The target is a DUF2325 domain-containing protein from Lachnospiraceae.

Target sequence: MSVVIVGGHDRMVSQYKKICKEHKCKVKVFTQMRADFCNQIGKPDAVILFTNTVSHKMVRCAVAEAEKNDAEIIRSHTSSQAALNKILSQICA

Starting antibody Fv, numbered sequentially along each chain: VH: QVQLVESGPGLVQPSQSLSITCTVSGFSLTDHLIHWVRQSPGKGLEWLGVIWSDGSKDYNAAFISRLSITKDNSKSQVFFKMNSLQPNDTAVYYCDRGEGRGQDLAYWGQGTLVTVSA VL: DVLMTQSPLSLPVSLGDQASISCRSSQTLQLTRTINLLEWYLQKPGQSPKLLIYKASNRAYGVPDRFSGSGSGTDFTLKISRVEAEDLGVYYCFQTRHDPNTFGGGTKLEIK

The two are predicted to dock like this:
Amino acid sequence: MSVVIVGGHDRMVSQYKKICKEHKCKVKVFTQMRADFCNQIGKPDAVILFTNTVSHKMVRCAVAEAEKNDAEIIRSHTSSQAALNKILSQICA
Amino acid sequence: QVQLVESGPGLVQPSQSLSITCTVSGFSLTDHLIHWVRQSPGKGLEWLGVIWSDGSKDYNAAFISRLSITKDNSKSQVFFKMNSLQPNDTAVYYCDRGEGRGQDLAYWGQGTLVTVSA
Amino acid sequence: DVLMTQSPLSLPVSLGDQASISCRSSQTLQLTRTINLLEWYLQKPGQSPKLLIYKASNRAYGVPDRFSGSGSGTDFTLKISRVEAEDLGVYYCFQTRHDPNTFGGGTKLEIK
Repeated sequence: MSVVIVGGHDRMVSQYKKICKEHKCKVKVFTQMRADFCNQIGKPDAVILFTNTVSHKMVRCAVAEAEKNDAEIIRSHTSSQAALNKILSQICA
Repeated sequence: QVQLVESGPGLVQPSQSLSITCTVSGFSLTDHLIHWVRQSPGKGLEWLGVIWSDGSKDYNAAFISRLSITKDNSKSQVFFKMNSLQPNDTAVYYCDRGEGRGQDLAYWGQGTLVTVSA
Repeated sequence: DVLMTQSPLSLPVSLGDQASISCRSSQTLQLTRTINLLEWYLQKPGQSPKLLIYKASNRAYGVPDRFSGSGSGTDFTLKISRVEAEDLGVYYCFQTRHDPNTFGGGTKLEIK
């Protein structure tokens, strides 16, 4: 299971990676817009979008790439450790 | 075999605090989350909160001002504390474990009845 | 909070009948195009609830195939193809899509 996390707080990146590892999920985390963000999303099984922390530009790009690659899009208005745990318990093994 | 056992005080006076211990066996709290649920005649089943394997917590907003969930992984125990009890907090209290992949309350304890007297 | 409305509140049946129980949510329970975060529980008299169905249509381990769940979005149904005595009790739906997680009010399956 591979996921891309879009949004969240910079200080949480290591915790997001730890939580994904505990759920046996491969992860890439993008908390801010980077020059090649859209191309780096790839073809994950799911894109987790933390809507409380993302720019409109990141949202449009993430949604477009997920639709293009037939990836699932999961939106969460909160970006806490508990929010990520809940999502991953529903989609990961 | 997976087992959860709630241990509580039975009777609590109004305005006092409730403490319930959930003792688990057959699995490690470092690998599994624990939910808390109660059941009362007036309000039915209510989800109260969860403690995840990493120690992060999520509380039902209706209870967040008076509820604390903690655990001790080495003792295989989860601790439920709720302050300022009133008679309408009379219920059977359960701790529950999930099974993953969307099976949120797959294993239930037998529950412990807590009565808040007048 | 998401309101979970079950109907009927009481469902009297004869053994061997088909039973159908409805759960409607005030908000969509869809997480993905294929995942709806709706569960069904049975509480038999004097027992703790037991998980029957998760993600709207998946049977939990050991649950007989006479139980089937269906629906998506805001409307969900639990069907029992041939009611047996061990199926009697109160059925609850439960959603985990929105915070806080919420239960339905229950449907009592009982003998006529």

All structures and changes in binding described here are computed, and none has been checked by experiment.

## Candidate 1: VH R101I

VH R101, in CDR-H3, makes a backbone-to-backbone hydrogen bond with target S89. Replacing it with isoleucine gives a large predicted loss, and the starting design remains the incumbent. No reliable pose emerges, so the cause is uncertain. Isoleucine has the same backbone groups, but its β-branched side chain may restrict the loop.

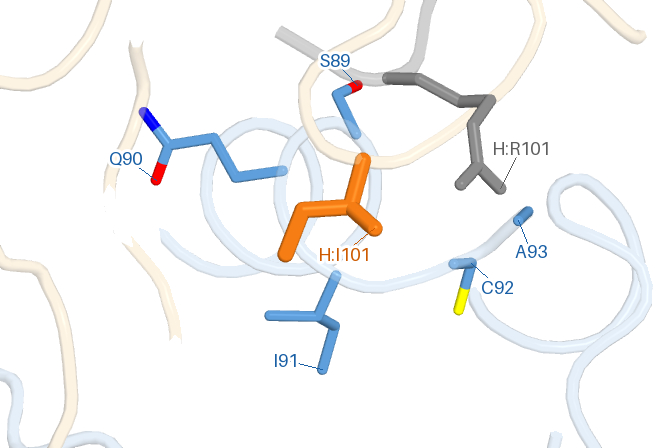
VH R101I beside target S89 through A93, with the old side chain gray, the new one orange and target residues blue. Each close-up shows one of several predicted models, with close polar atoms joined by dashes; the description keeps to bonds found in a majority of the models.

## Candidate 2: VL L37V

VL L37, in CDR-L1, rests against target Q90. With valine here, predicted affinity increases sharply, and this candidate becomes the incumbent. Valine lies against the same glutamine, so the contacts do not explain the gain. The shorter side chain may let the surrounding loops settle better in this particular design.

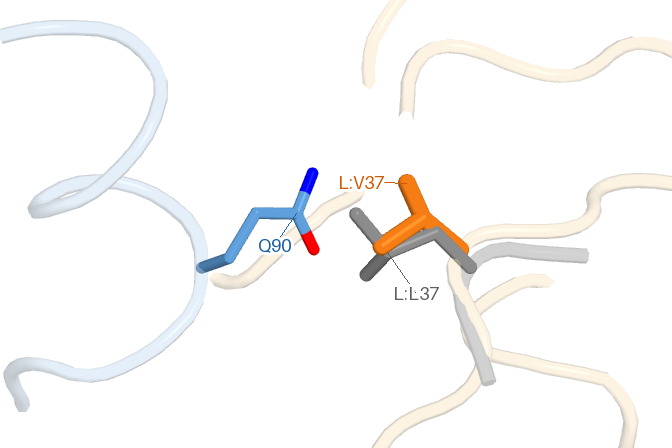
VL L37V with target Q90.

## Candidate 3: VL L31H/V37L

VL L31 in CDR-L1 contacts target I74 and Q90, and VL V37 also leans on Q90. Introducing histidine while restoring leucine is expected to reduce affinity greatly, so neither replacement is kept. The complex cannot be placed with confidence. A polar ring may suit the hydrophobic I74 poorly, but the pair also undoes the previous gain, and the effects cannot be separated.

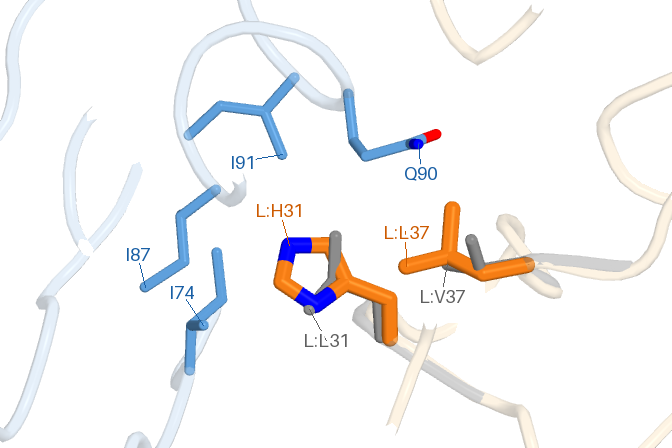
VL L31H/V37L laid onto the earlier design's pose, with target I74, I87, Q90 and I91.

## Candidate 4: VH R101V/D104S

Both positions lie in CDR-H3, where VH R101 bonds to the target S89 backbone and VH D104 only grazes target Q90. The result is a predicted loss, and the incumbent stays.

Valine hardly reaches S89, and serine finds no steady partner. VH G102 loses its own backbone bond to S89, and VL K55 its packing on Q90. New contacts from VH Q103 to target K86 and VL T96 to Q90 apparently do not compensate. A β-branched residue at VH 101 is again a suspect, though serine may contribute.

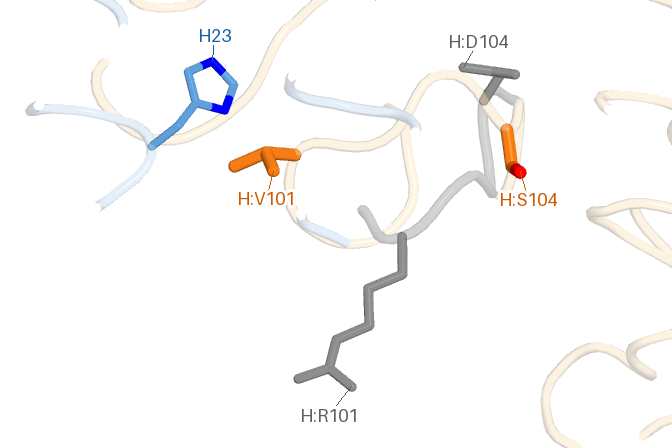
VH R101V/D104S near target H23, with the old binder laid onto the new pose.

## Candidate 5: VH R101Q/VL D99T

This pair alters VH R101, with its backbone bond to target S89, and VL D99 in CDR-L3, which forms a salt bridge with target K86. Predicted affinity is essentially unchanged, and the incumbent is retained.

Glutamine preserves the backbone bond, and threonine hydrogen-bonds to K86. VH S56 gains a bond to target N85 and VL T96 bonds to target Q90, while VL K55 stops packing there. Long, polar glutamine seems a workable substitute for arginine, although opposing effects could be cancelling.

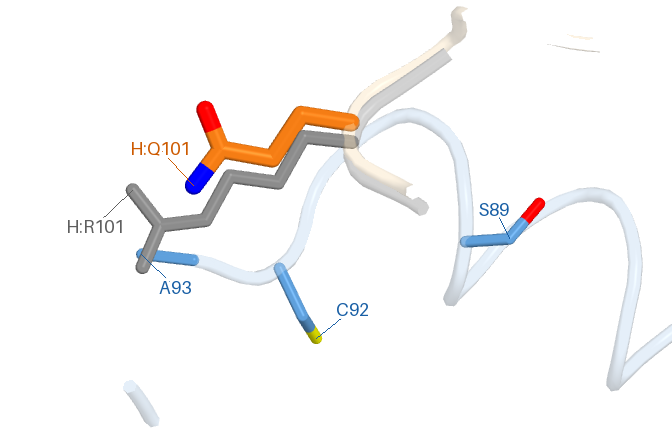
VH R101Q with target S89, C92 and A93.

## Candidate 6: VL T32V/D99E

VL T32 in CDR-L1 sits against target E72 and I74, while VL D99 pairs with target K86. Conservative as they look, the replacements bring a large predicted loss and are dropped. There is no dependable pose to inspect. Valine removes a hydroxyl and glutamate pushes the charge farther out, and either might upset a close fit.

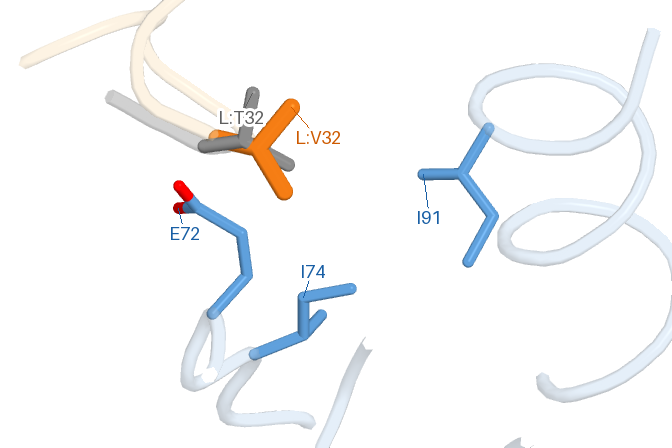
VL T32V with target E72, I74 and I91.

## Candidate 7: VH D54N

VH D54, in CDR-H2, hydrogen-bonds to target N85 but lies close to the like charge of target E22. Asparagine is expected to enhance affinity, and it joins VL V37 in the new incumbent.

The amide packs against E22 and hydrogen-bonds to it, and VH D58 comes to rest on target A82. The likely reason is electrostatic: a side chain of nearly the same shape turns a repulsive neighbor into a partner.

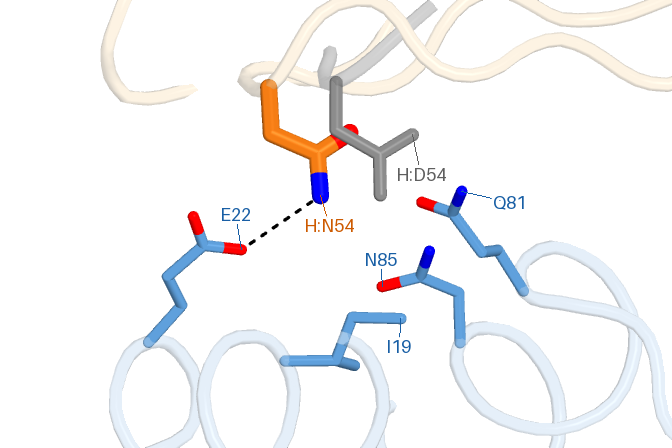
VH D54N among target I19, E22, Q81 and N85.

## Candidate 8: VL R33K/V37L

VL R33 in CDR-L1 forms salt bridges with target D70 and E72, hydrogen-bonds to the D70 backbone, and both packs on E72 and bonds to it through its own backbone. VL V37 contacts target Q90. The pair leaves predicted affinity about level, and the incumbent stands.

Lysine only brushes E72, while leucine still meets Q90. VH N54 gains bonds to target Q81 and N85, and VH R101 a backbone bond to target S89. Contacts from VH D58 to target A82, VL L31 to Q90 and VL R97 to target R75 disappear. Gains and losses may simply balance.

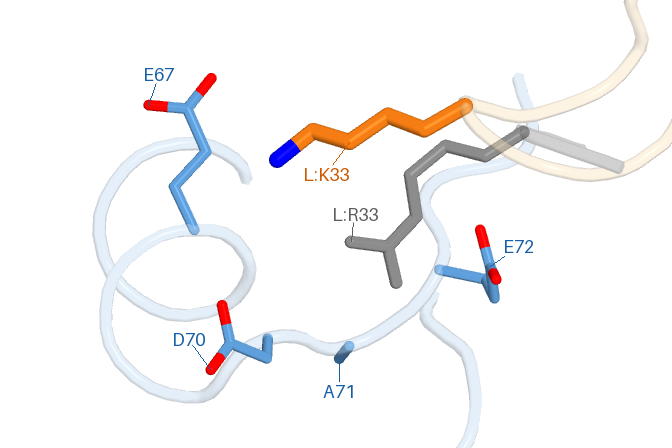
VL R33K with target E67, D70, A71 and E72.

## Candidate 9: VL R33K

Here the arginine that grips target D70 and E72 is replaced alone. Predicted affinity decreases, so VL R33 stays.

Lysine again makes only marginal contact with E72, and VL R97 loses its bond to the target R75 backbone, despite added bonds from CDR-H3 to target S89, Q90 and C92. Charge alone seems insufficient, probably because the broad guanidinium can engage several oxygens at once. Since candidate 8 fares better, leucine at VL 37 apparently helps alongside lysine, so valine's advantage depends on context.

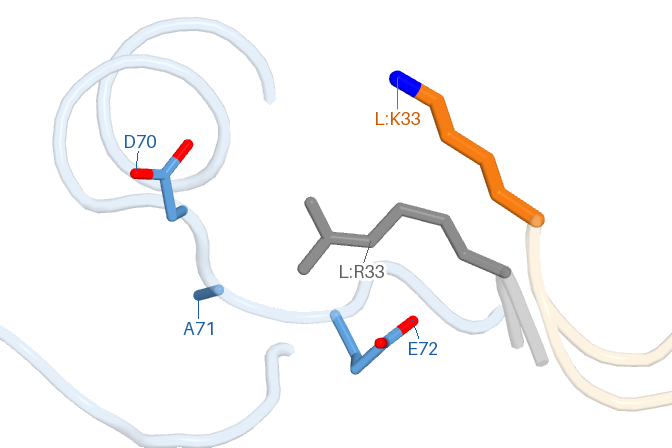
VL R33K with target D70, A71 and E72.

## Candidate 10: VH D104T

VH D104 has only a glancing contact with target Q90. Threonine produces no appreciable predicted change and is not carried forward. It has no stable contact with the target, although neighboring VH Q103 now packs on target K86. The negative charge at this position appears dispensable.

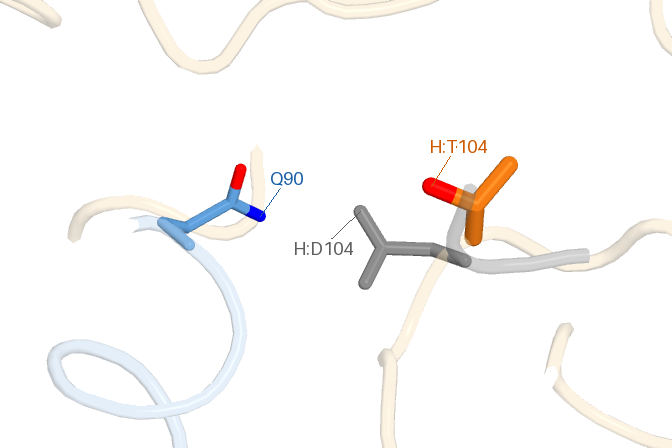
VH D104T with target Q90.

## Candidate 11: VL V37H

Histidine takes the place of the VL valine that lies against target Q90. This is expected to reduce affinity severely, and the incumbent keeps valine. Without a trustworthy pose the explanation is tentative, but a position that accommodates valine or leucine may not accept a rigid, polar ring.

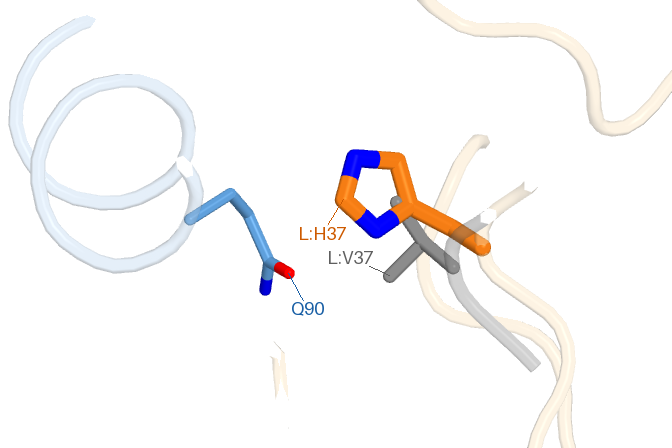
VL V37H with target Q90.

## Candidate 12: VH D104L/VL R33K

VH D104 skims target Q90, whereas VL R33 is closely engaged with target D70 and E72. Together the replacements give a large predicted loss, and both are discarded.

Leucine and lysine make only faint contact with Q90 and E72, respectively. VL T32 and T34 pick up hydrogen bonds to E72, and VH R101 a backbone bond to target S89. The loss exceeds that of lysine alone, suggesting an added cost for a hydrophobic side chain that finds little to pack against.

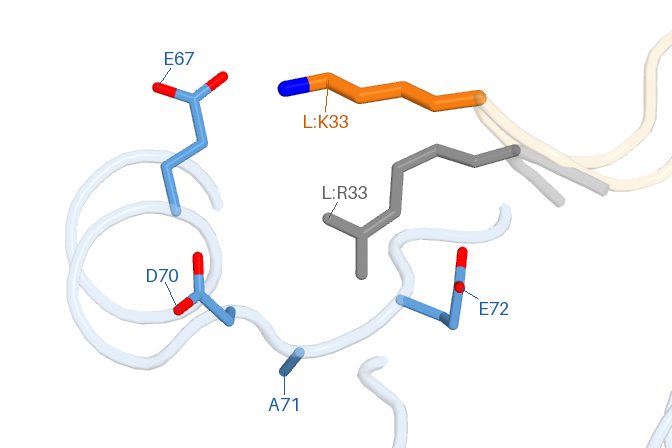
VL R33K with target E67, D70, A71 and E72.

## Candidate 13: VH R101D

In the current incumbent, VH R101 only lightly touches target S89 and A93. Reversing its charge leads to a predicted loss, and arginine is retained.

Aspartate makes backbone bonds with target S89 and C92, and VH N54 bonds to target Q81, but VH D58 leaves target A82 and VL R97 releases the target R75 backbone. Better local hydrogen bonding may come at the expense of the fit elsewhere.

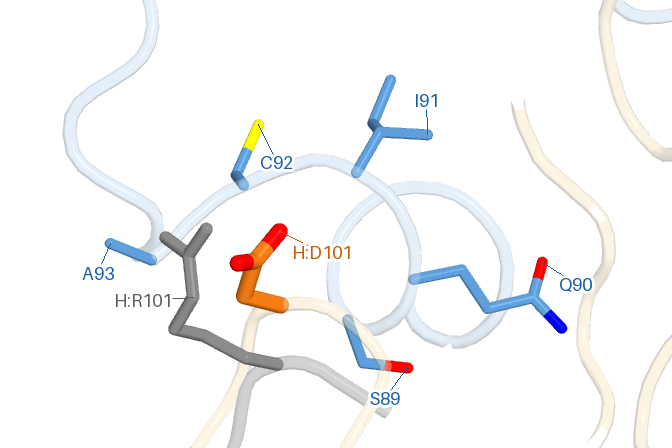
VH R101D beside target S89 through A93.

## Candidate 14: VH D104Y

Tyrosine replaces the VH aspartate at the fringe of target Q90. Predicted affinity decreases, leaving the incumbent in place. The ring reaches target K86 and Q90 without packing firmly on either. As with leucine, extra bulk seems to earn nothing here and may crowd CDR-H3.

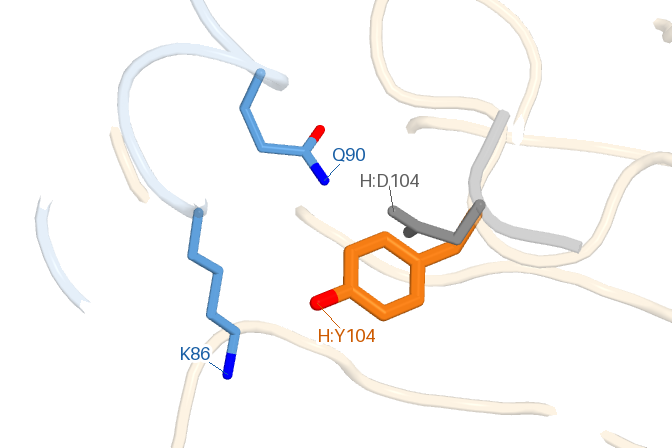
VH D104Y with target K86 and Q90.

## Candidate 15: VH D58E/R101F

VH D58 in CDR-H2 packs on target A82, and VH R101 just reaches target S89 and A93. The combination is expected to reduce affinity and is set aside.

Glutamate keeps the A82 contact. Phenylalanine makes backbone bonds with target S89 and C92 and lies across target I91, C92 and A93. These richer contacts do not account for the loss, which could stem from either replacement.

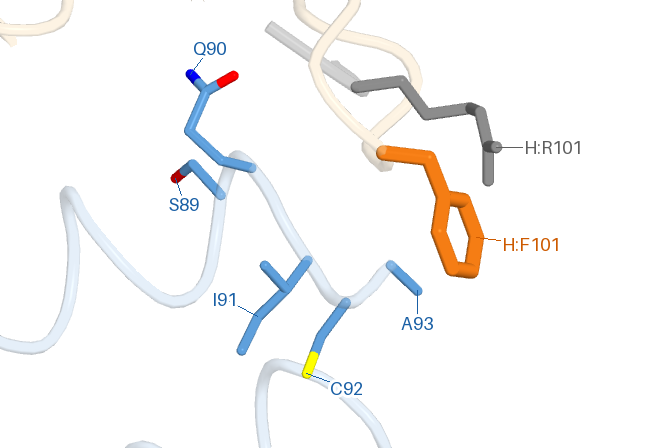
VH R101F beside target S89 through A93.

## Candidate 16: VH S53A/Q103F

Neither VH S53 in CDR-H2 nor VH Q103 in CDR-H3 has a steady target contact in the incumbent. Replacing both gives a predicted gain, and this candidate takes over.

Alanine still makes no lasting contact, but phenylalanine packs on target K86 and S89, and VL T96 gains hydrogen bonds to target Q90. An aromatic face against the aliphatic stem of lysine is a plausible source of the gain, though alanine could be helping to shape CDR-H2.

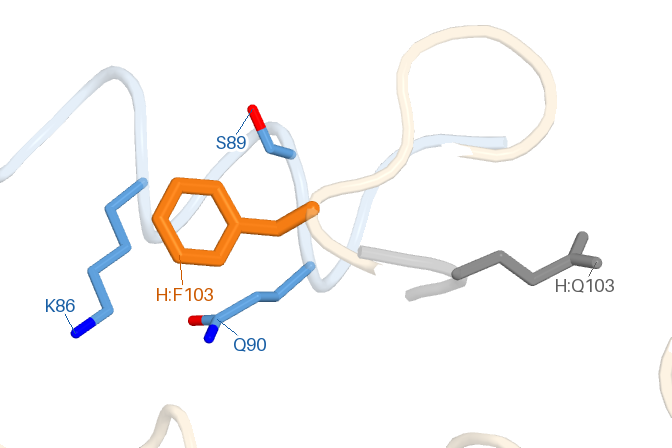
VH Q103F with target K86, S89 and Q90, with the old binder laid onto the new pose.

## Candidate 17: VH W52L/D104N

VH W52 in CDR-H2 covers target A82, N85 and K86 and hydrogen-bonds to target S89, while VH D104 now has no steady partner. Predicted affinity increases, and both replacements enter the incumbent.

Leucine packs on target Q81 and A82, and asparagine stays uninvolved. VH N54 switches its hydrogen bond from target E22 to Q81, VH S56 packs on Q81, and VH R101 reaches E22. VH F103 gives up S89, and VL T96 its backbone bond to target Q90. Removing the bulky indole may let the VH loops reseat on the helices, but neither replacement is tested alone.

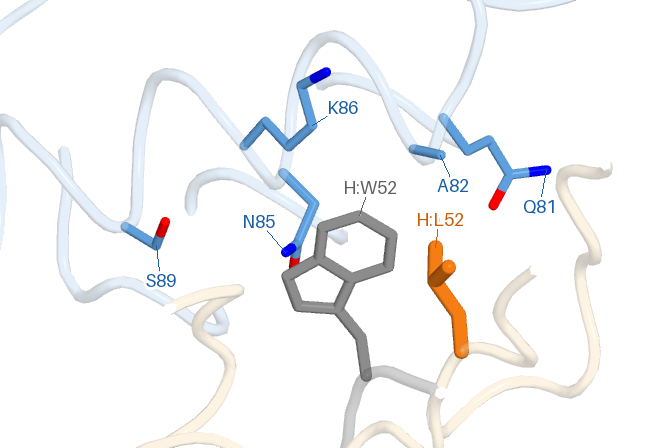
VH W52L among target Q81, A82, N85, K86 and S89.

## Candidate 18: VH S56D/VL R33D

VH S56 in CDR-H2 rests on target Q81, and VL R33 maintains its salt bridges with target D70 and E72. The two aspartates cause a large predicted loss and are not adopted.

VH D56 packs on Q81 and hydrogen-bonds to it, whereas VL D33 loses the salt bridges and faces the like charge of E72. That reversal is the likelier culprit, given that even lysine alone falls short there.

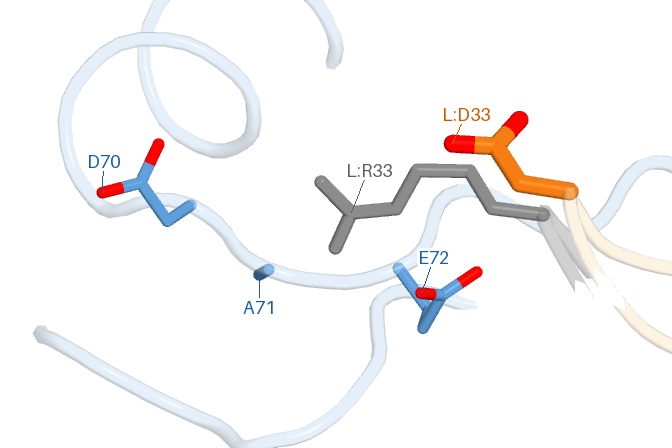
VL R33D with target D70, A71 and E72.

## The best design and what the target favors

Candidate 17 is the best overall, combining VH W52L/S53A/D54N/Q103F/D104N with VL L37V. It shows a large predicted gain over the start, and its interface is modeled with confidence.

Final sequences: VH: QVQLVESGPGLVQPSQSLSITCTVSGFSLTDHLIHWVRQSPGKGLEWLGVILANGSKDYNAAFISRLSITKDNSKSQVFFKMNSLQPNDTAVYYCDRGEGRGFNLAYWGQGTLVTVSA VL: DVLMTQSPLSLPVSLGDQASISCRSSQTLQLTRTINVLEWYLQKPGQSPKLLIYKASNRAYGVPDRFSGSGSGTDFTLKISRVEAEDLGVYYCFQTRHDPNTFGGGTKLEIK

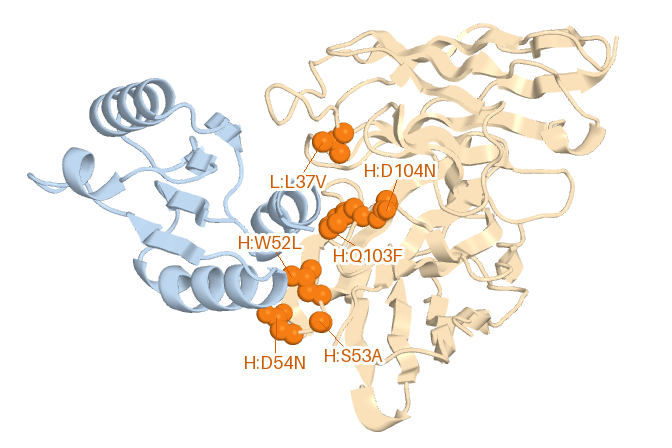
The whole final complex, with the target pale blue, the binder pale orange and side chains that differ from the start as orange spheres.

On the VL side, the predictions favor arginine at VL 33 against target D70 and E72, with VL L31 and T32 covering target I74. Target Q90 is met by VL K55 and an aliphatic residue at VL 37, valine in the best design. Target K86 is held by a salt bridge from VL D99, hydrogen bonds from VL T96 and N101, and the ring of VH F103.

On the VH side, they favor a neutral amide at VH 54, near target E22 and Q81, and accommodate leucine at VH 52 against target Q81 and A82. VH 101 does best with a long, polar side chain, and in the final model its arginine packs on target E22 and H23 and forms a salt bridge with E22. VH 104 needs no target contact and is best kept small and polar.

The predictions argue against acids facing target E22 or E72, lysine in place of VL R33, histidine at VL 37, bulk at VH 104, and β-branched or acidic residues at VH 101. They also show that added contacts at one position need not improve the complex as a whole.